# Fitting a minibinder to the acidic face of a cation efflux protein

The surface covered by our binder was one side of a helix, together with the loop and strand that follow it. It was rich in aspartate and glutamate, with an exposed isoleucine among the charges. It belonged to the cation efflux protein cytoplasmic domain-containing protein of Aeromicrobium sp. A1-2. Every structure and binding effect we will discuss was computed, and none was measured.

Here is the target: MLDGVDPALVDEAEIALNDTPGVIGDDSLQLRWIGHQLHAEPSVQVDGTLDLQAAHAIAHEAQDRLCHHVPKLTEVTVHVGPPAAQDG

And here is the 67-residue starting binder: MPIDLSKPNLTTRDFIAIFRERIRVSPSMEARVRRMAIRYRKEYKRLKLSASELEALFDEGARILQQ

Computed backbone of the complex, before any changes:
Amino acid sequence: MLDGVDPALVDEAEIALNDTPGVIGDDSLQLRWIGHQLHAEPSVQVDGTLDLQAAHAIAHEAQDRLCHHVPKLTEVTVHVGPPAAQDG
Amino acid sequence: MPIDLSKPNLTTRDFIAIFRERIRVSPSMEARVRRMAIRYRKEYKRLKLSASELEALFDEGARILQQ
Repeated sequence: MLDGVDPALVDEAEIALNDTPGVIGDDSLQLRWIGHQLHAEPSVQVDGTLDLQAAHAIAHEAQDRLCHHVPKLTEVTVHVGPPAAQDG
Repeated sequence: MPIDLSKPNLTTRDFIAIFRERIRVSPSMEARVRRMAIRYRKEYKRLKLSASELEALFDEGARILQQ
């Protein structure tokens, strides 16, 4: 069921998130209207061997890219974690 | 520069560019191209597809987009 977010905006957000350097993948990306602004709290997977500073930098870059590609997206919290089970 | 399918870490933007190299993308096709690129790239990363497997995927995708 769609809740009033343009599918093209969702597509652009998903592209920006997944093309961010260091992002391996995402679990799901949902955009929702709160008033006249969009909000998102996506979860992304990053390399589990990264230190916290590197992981945080990836999350910050992902947030910047999301806000750049979706102008009304003003509240973004990107959660980072390792892939579920990864054999090298 | 043409995009080499054997390069590591191809992006979704790369996938879109590859479709644009292979077919003429009209404005009415742009949403379909984006969605296919998103889906194919997720498969690429999940299944660690080789260049030859990607070639087959793009060949299939190009056929679908032209119909």

At the start, binder residues Thr11, Thr12 and Arg13, at the entrance to helix 1, gathered around the target's Ile15 and Asp19. Binder helix 2 supplied Arg34, Arg35, Ile38, Arg41, Lys42 and Lys45, a row running from the target's Asp11 to its Ile24. Each trial applied one or more mutations to the best design so far.

## Around the target's helix

Let us begin with trial 1, Glu30Asp, which ranked about the same as the starting design. This helix 2 position made no lasting contact with the target with either the longer acid or the shorter one. The mutation was not carried forward.

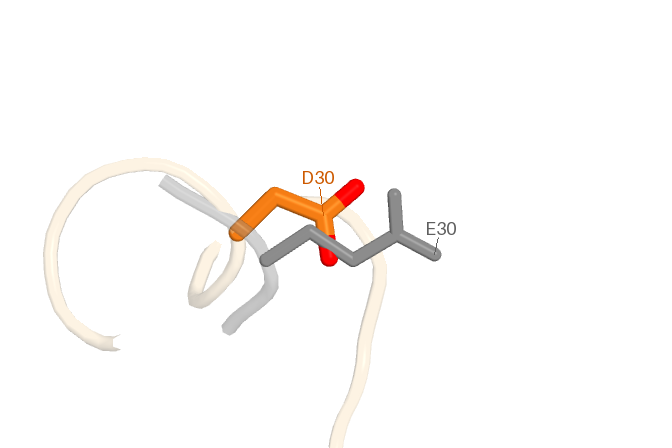
Glu30Asp, with no target residue near enough to draw; close-ups show the old side chain in gray, the new one in orange and target residues in blue. Here and below, any dashes link polar atoms that lie close in one sampled model; the text goes by what most predictions agree on, which may be fewer bonds.

Trial 2, Ile38Tyr, was predicted to bind far worse. From the middle of helix 2, the isoleucine had rested against the target's Glu14 and Ile15. With tyrosine, the binder could not be placed reliably, perhaps because a long, rigid ring did not fit where a compact aliphatic group had.

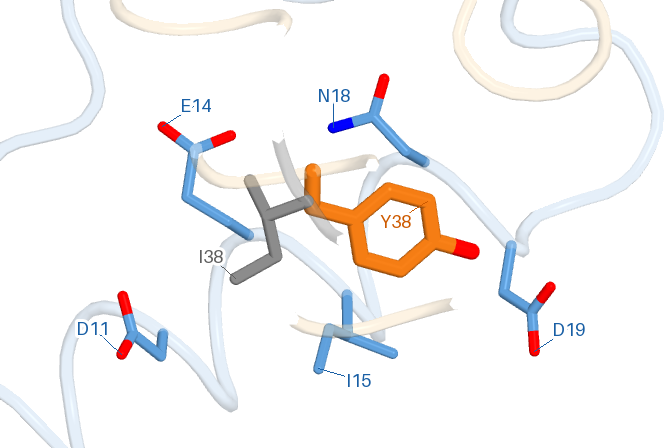
Ile38Tyr among target residues Asp11, Glu14, Ile15, Asn18 and Asp19.

Ile38Phe, in trial 3, gave a large predicted loss. Again, the packing against target Glu14 and Ile15 gave way to an uncertain arrangement. Since phenylalanine lacks tyrosine's hydroxyl, we can infer that the ring itself was the likelier problem in both trials.

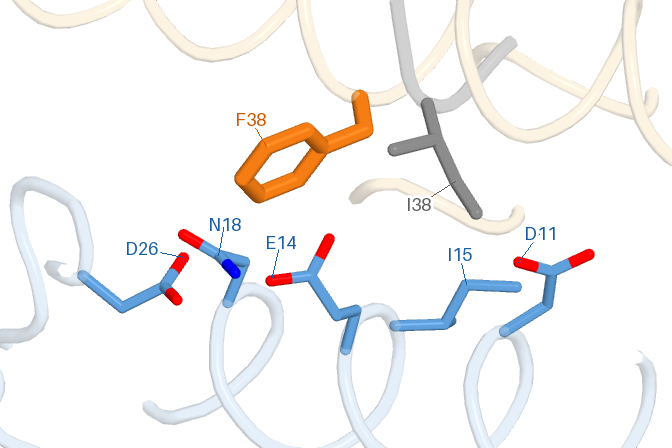
Ile38Phe with the target's Glu14, Ile15 and their neighbors.

In trial 4, Thr12Arg ranked far worse. The threonine had leaned on target Ile15 and hydrogen-bonded to Asp19 through both its backbone and its side chain. You might expect arginine to suit an acidic surface, but no dependable binding position emerged, which suggested too little room for it at the start of helix 1.

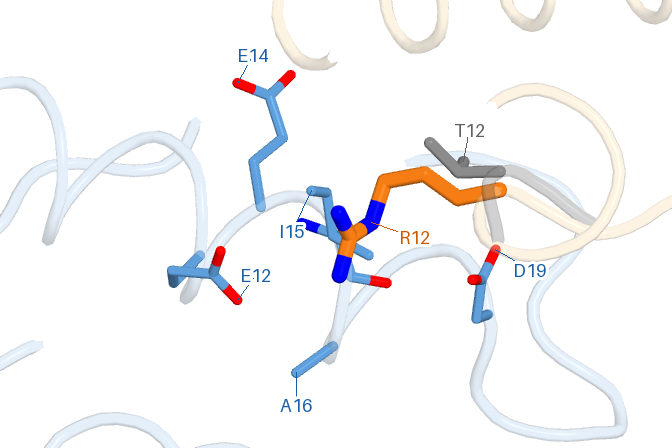
Thr12Arg laid onto the earlier design's pose, near target Ile15, Ala16 and Asp19.

Predicted affinity decreased with Arg35His in trial 5. This helix 2 arginine had formed a salt bridge with target Asp11, and the variant's placement was unclear. Histidine is shorter and mostly uncharged, so it was probably a poor substitute. The starting design remained the best design so far.

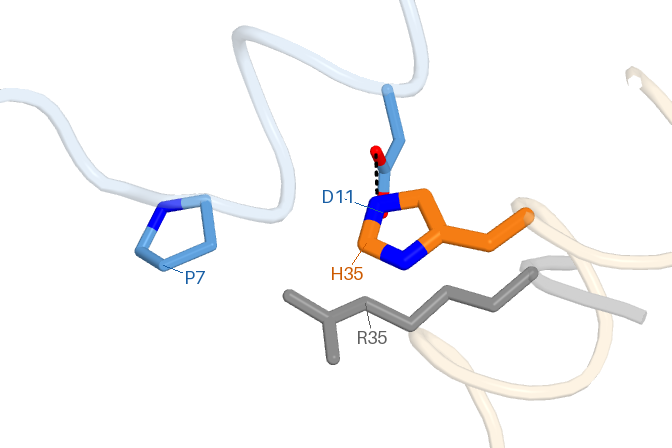
Arg35His beside target Pro7 and Asp11.

## Along binder helix 2

Trial 6 introduced Arg41Ile, and the design was predicted to bind better. The arginine had made a salt bridge with target Asp19 and a hydrogen bond to the backbone of Asn18; isoleucine simply packed against Asn18. One turn along, binder Lys45 gained a hydrogen bond to that Asn18 backbone and gave up one to the backbone of target Ile24. The smaller residue may have left room for the lysine to settle. Ile41 was carried forward.

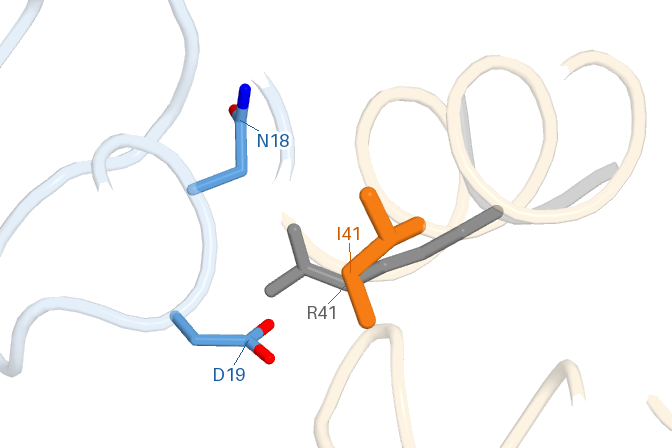
Arg41Ile facing target Asn18 and Asp19.

Arg35Tyr and Ile41Tyr came together in trial 7, with a large predicted loss. They replaced the residues that had paired with target Asp11 and packed against Asn18, and the modelled complex became unreliable. Lost charge or added bulk could have been responsible, but neither mutation was tested alone.

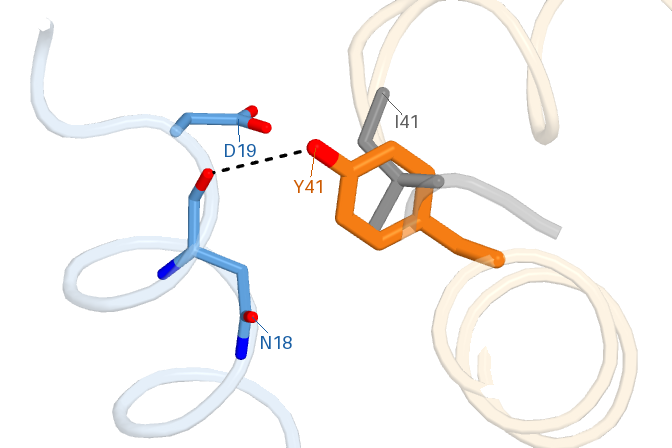
Ile41Tyr next to target Asn18 and Asp19.

Trial 8 combined Thr11Ile with Lys42Arg and ranked worse. In the loop before helix 1, isoleucine touched target Asp19 as threonine had. Arg42 kept the lysine's salt bridges to target Glu14 and Asp26 but lost its packing against Asn18. That may have mattered, although the cost could also have come from the more hydrophobic loop residue.

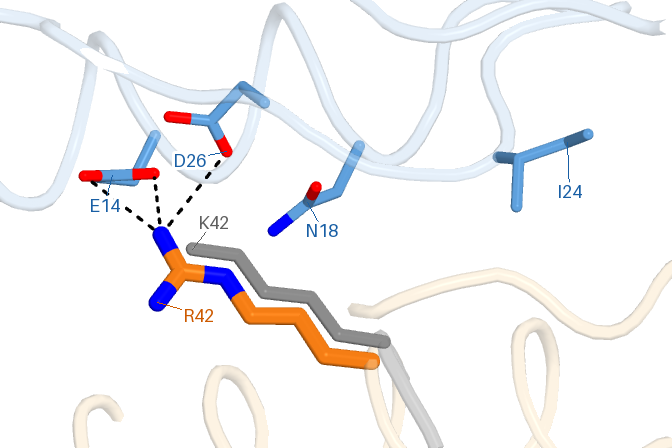
Lys42Arg with target Glu14, Asn18, Ile24 and Asp26.

The pair in trial 9, Arg35Thr and Ile38Phe, was expected to reduce affinity greatly. Arg35 had bridged to target Asp11, while Ile38 had nestled among Asp11, Glu14 and Ile15; the variant found no convincing placement. Phenylalanine alone had been very costly in the starting design, so it may have been enough to explain this result.

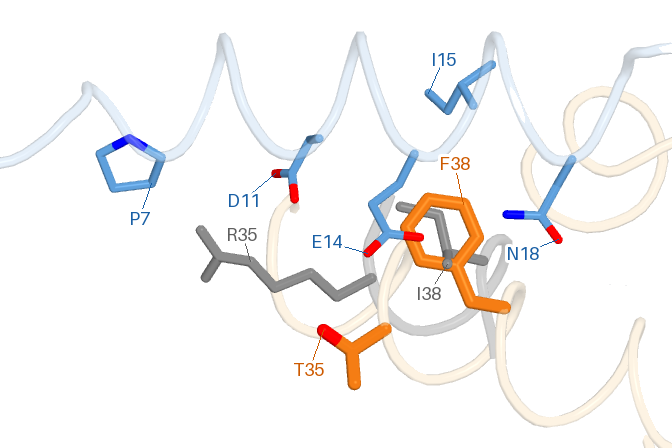
Ile38Phe and Arg35Thr opposite target Pro7, Asp11, Glu14, Ile15 and Asn18.

With Lys45Thr, trial 10 was predicted to bind far worse. The lysine had lain against target Ile24 and donated hydrogen bonds to the backbone of Asn18 and Val23. Threonine was presumably too short to span that distance, and the binder's position became uncertain. The best design so far still carried only Arg41Ile.

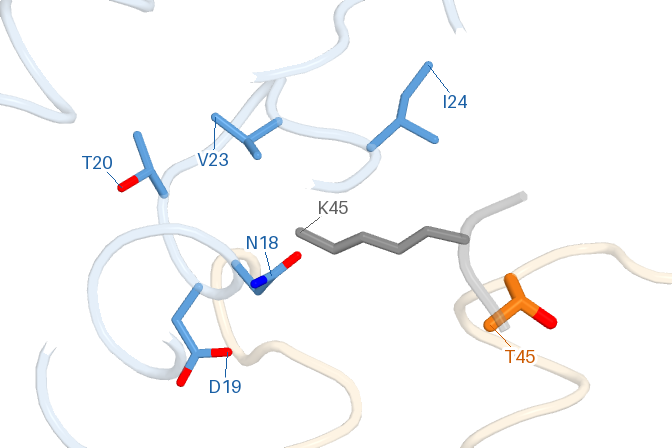
Lys45Thr laid onto the earlier design's pose, with target Asn18, Asp19, Thr20, Val23 and Ile24.

## The start of helix 1 and the binder's outer positions

Predicted affinity increased in trial 11, which paired Thr12Ala with Arg63Leu. Alanine gave up threonine's side-chain hydrogen bond to target Asp19 but kept the backbone bond and the packing against Ile15, so the hydroxyl appeared dispensable. Elsewhere, binder Arg34 gained contact with target Ala8. Position 63, in helix 3, had no persistent target contact before or after. We cannot divide the credit, and both mutations were kept.

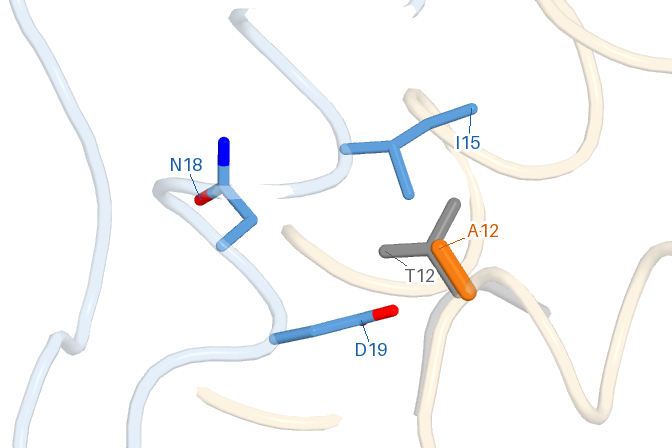
Thr12Ala beside target Ile15, Asn18 and Asp19.

Trial 12, Asp4Ser with Leu47Lys, brought a predicted gain. Neither position, one in the opening loop and the other in helix 2, engaged the target in either form, so contacts did not explain the result. One possibility is that a more positive binder suited this acidic surface. Both mutations joined the best design so far.

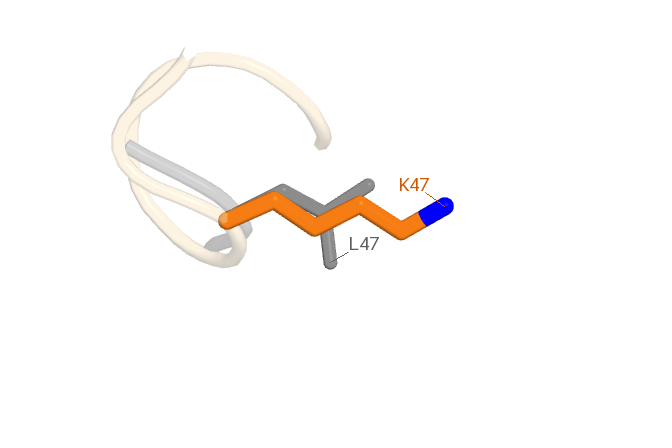
Leu47Lys, with no target residue close enough to be drawn.

## Around the target's Asp19 and the adjoining loop

Ala12Ser and Lys45Arg made up trial 13, which ranked far worse. The binder shifted, and neither new residue held a steady contact. Gone were alanine's contacts with target Ile15 and Asp19, along with lysine's packing against Ile24 and its bonds to the backbone of Asn18, Thr20 and Val23. Binder Arg13 also lost hydrogen bonds to target Asp19 and His69, and binder Arg34 left target Ala8. Chemically conservative mutations thus disturbed much of the interface, though we cannot say which did more.

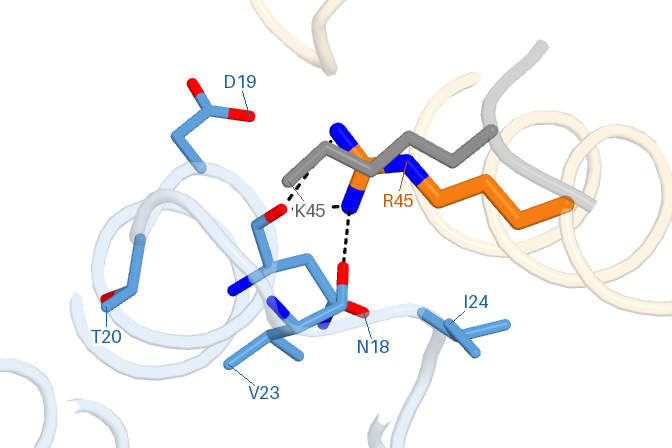
Lys45Arg near target Asn18, Asp19, Thr20, Val23 and Ile24.

In trial 14, Lys45Gly produced a large predicted loss. Glycine removed the whole side chain that had reached the target's loop backbone and Ile24, and no well-defined complex remained. It may also have loosened helix 2. Taken with the threonine result, this suggested that lysine's reach and charged tip mattered here.

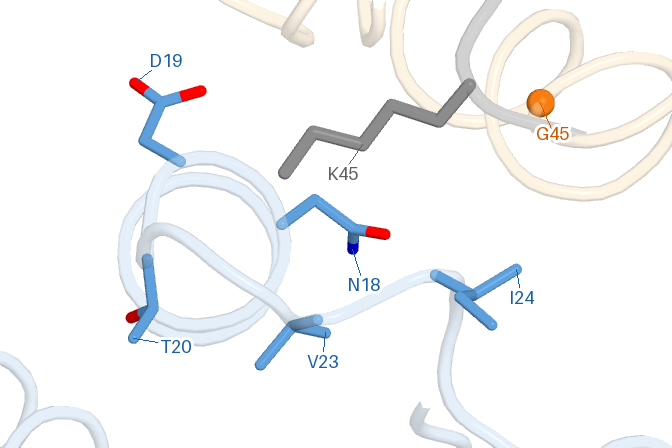
Lys45Gly with target Asn18, Asp19, Thr20, Val23 and Ile24.

Trial 15 made the mutations Thr11Ser and Ala31Val, and predicted affinity decreased sharply. Serine only grazed target Asp19, where threonine had packed against it, while position 31 in helix 2 stayed at the fringe of target Asp11. Farther off, binder Arg13 lost its salt bridge to target Glu12, Arg34 its contact with target Ala8, and Lys45 its bond to the target's Thr20 backbone. Either mutation might have subtly changed how the binder sat.

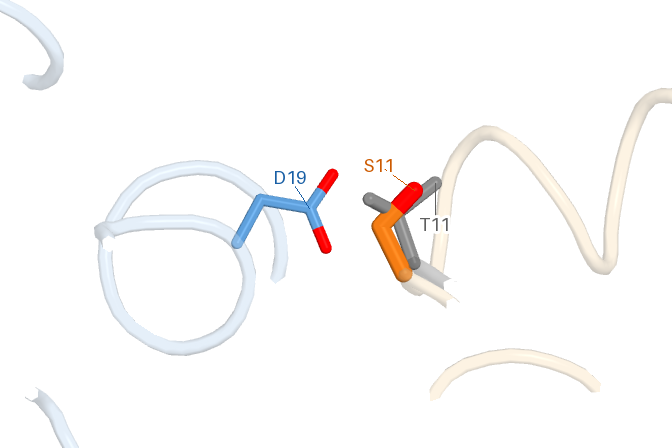
Thr11Ser next to target Asp19.

For trial 16, Ala12Asp plus Lys42Leu, the prediction was far worse binding, with no trustworthy placement. Aspartate put a negative charge where alanine had sat against target Ile15 and Asp19, and leucine could not replace lysine's salt bridges to target Glu14 and Asp26. Both plausibly worked against an acidic partner, but their effects were not separated.

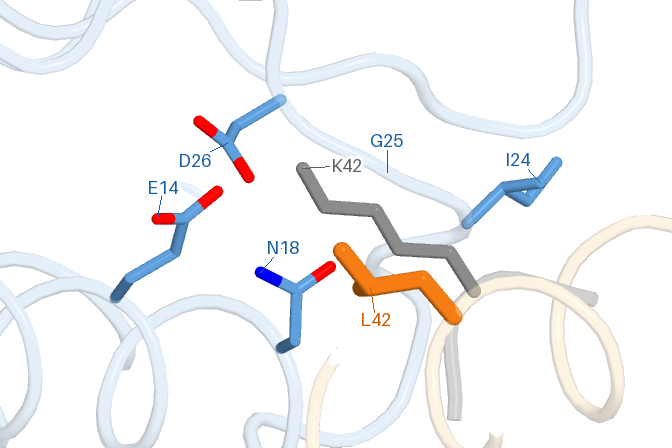
Lys42Leu laid onto the earlier design's pose, near target Glu14, Asn18, Ile24, Gly25 and Asp26.

## Across the target's Asp11 and Ile15

Trial 17 brought Arg34His and Arg46Ile, both in helix 2, and a large predicted loss. Arg34 had stretched across target Ala8, Asp11 and Ile15, forming a salt bridge with Asp11; histidine retained only the Ile15 contact. Position 46 merely brushed target Ile24 in either form, while binder Lys45 lost its bond to the target's Thr20 backbone. The contacts pointed toward position 34, without isolating it.

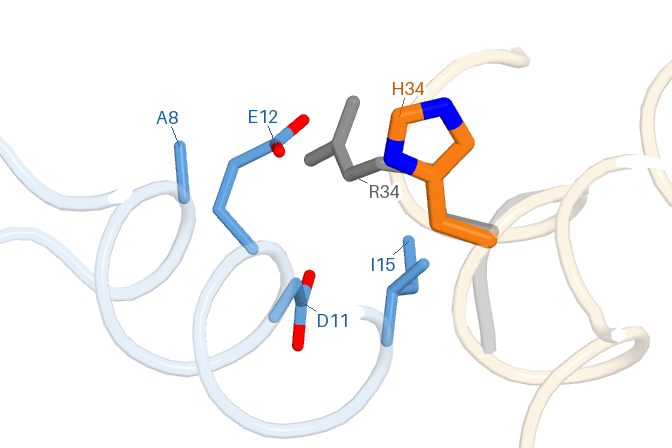
Arg34His facing target Ala8, Asp11, Glu12 and Ile15.

Thr11Lys with Ile38Thr, in trial 18, ranked far worse. The original residues had packed against target Asp19 and the patch around Ile15, respectively, and the variant's contacts were too uncertain to read. A smaller, polar residue at 38 may have covered that patch poorly, though the long lysine in the loop could also have contributed.

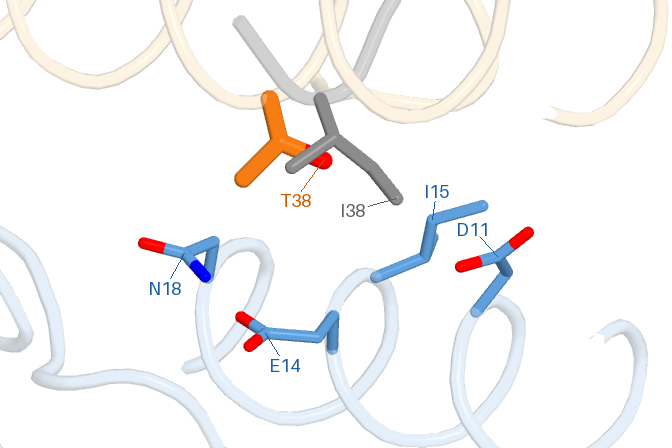
Ile38Thr among target Asp11, Glu14, Ile15 and Asn18.

In trial 19, Ile16Leu and Arg34Lys were expected to reduce affinity substantially. Position 16, in helix 1, had only a glancing contact with target Ile15 either way. Lys34 still reached Ile15 but lost the contacts with target Ala8 and Asp11, including the salt bridge, and binder Arg13 lost its bridge to target Glu12. Positive charge alone seemed unable to reproduce arginine's contacts, although the leucine may have shared the cost.

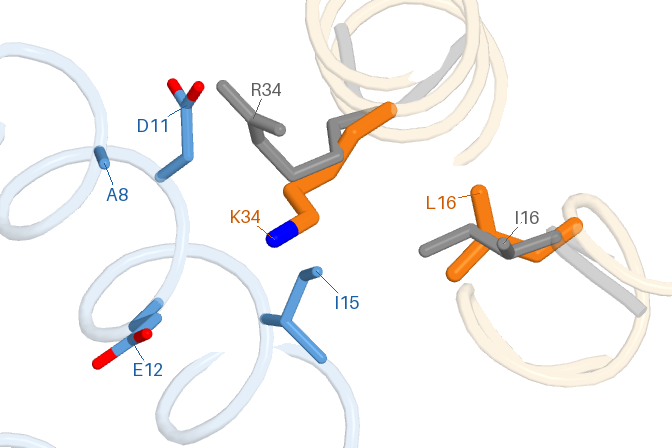
Arg34Lys and Ile16Leu with target Ala8, Asp11, Glu12 and Ile15.

## The whole interface

The overall best was the design from trial 12, carrying Asp4Ser, Thr12Ala, Arg41Ile, Leu47Lys and Arg63Leu. It ranked far better than the start, and its interface was predicted with confidence.

Here is its sequence: MPISLSKPNLTARDFIAIFRERIRVSPSMEARVRRMAIRYIKEYKRKKLSASELEALFDEGALILQQ

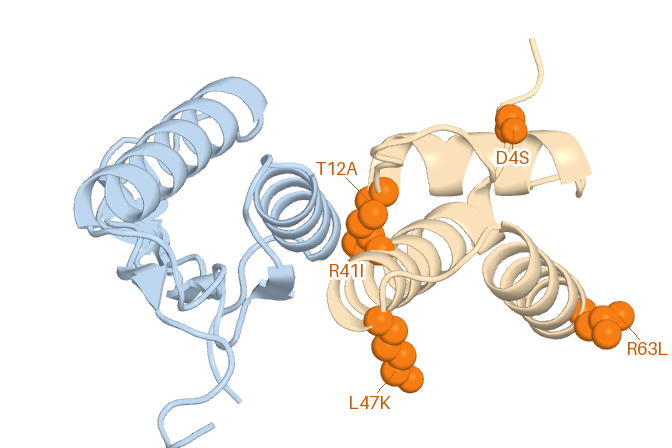
The final complex, with the target in pale blue, the binder in pale orange and the side chains that differ from the start as orange spheres.

So what did this target want from a binder? The predictions favored compact nonpolar side chains in the middle of the interface: Ala12 and Ile38 against the target's Ile15, and Ile41 against its Asn18. Of the retained mutations, only Arg41Ile showed a predicted gain on its own. Beside these residues, binder Thr11 packed against target Asp19, which also accepted hydrogen bonds from the backbone at the start of helix 1.

Around that center, the predictions favored long, positive side chains. Binder Arg13 paired with target Glu12 and Asp19, Arg34 with target Asp11, and Lys42 with target Glu14 and Asp26, while Lys45 reached the backbone of the target's loop. Arginine also remained preferred at binder position 35, although it was not among the final design's main contacts.

The predictions argued against aromatic rings at binder position 38, arginine at 12 and short residues at 45. More tentatively, because those mutations came in pairs, they disfavored an acid at 12, replacing Thr11, and exchanging lysine and arginine at 34, 42 or 45. Even on so acidic a surface, a positive side chain appeared to need a length and shape that suited its particular site.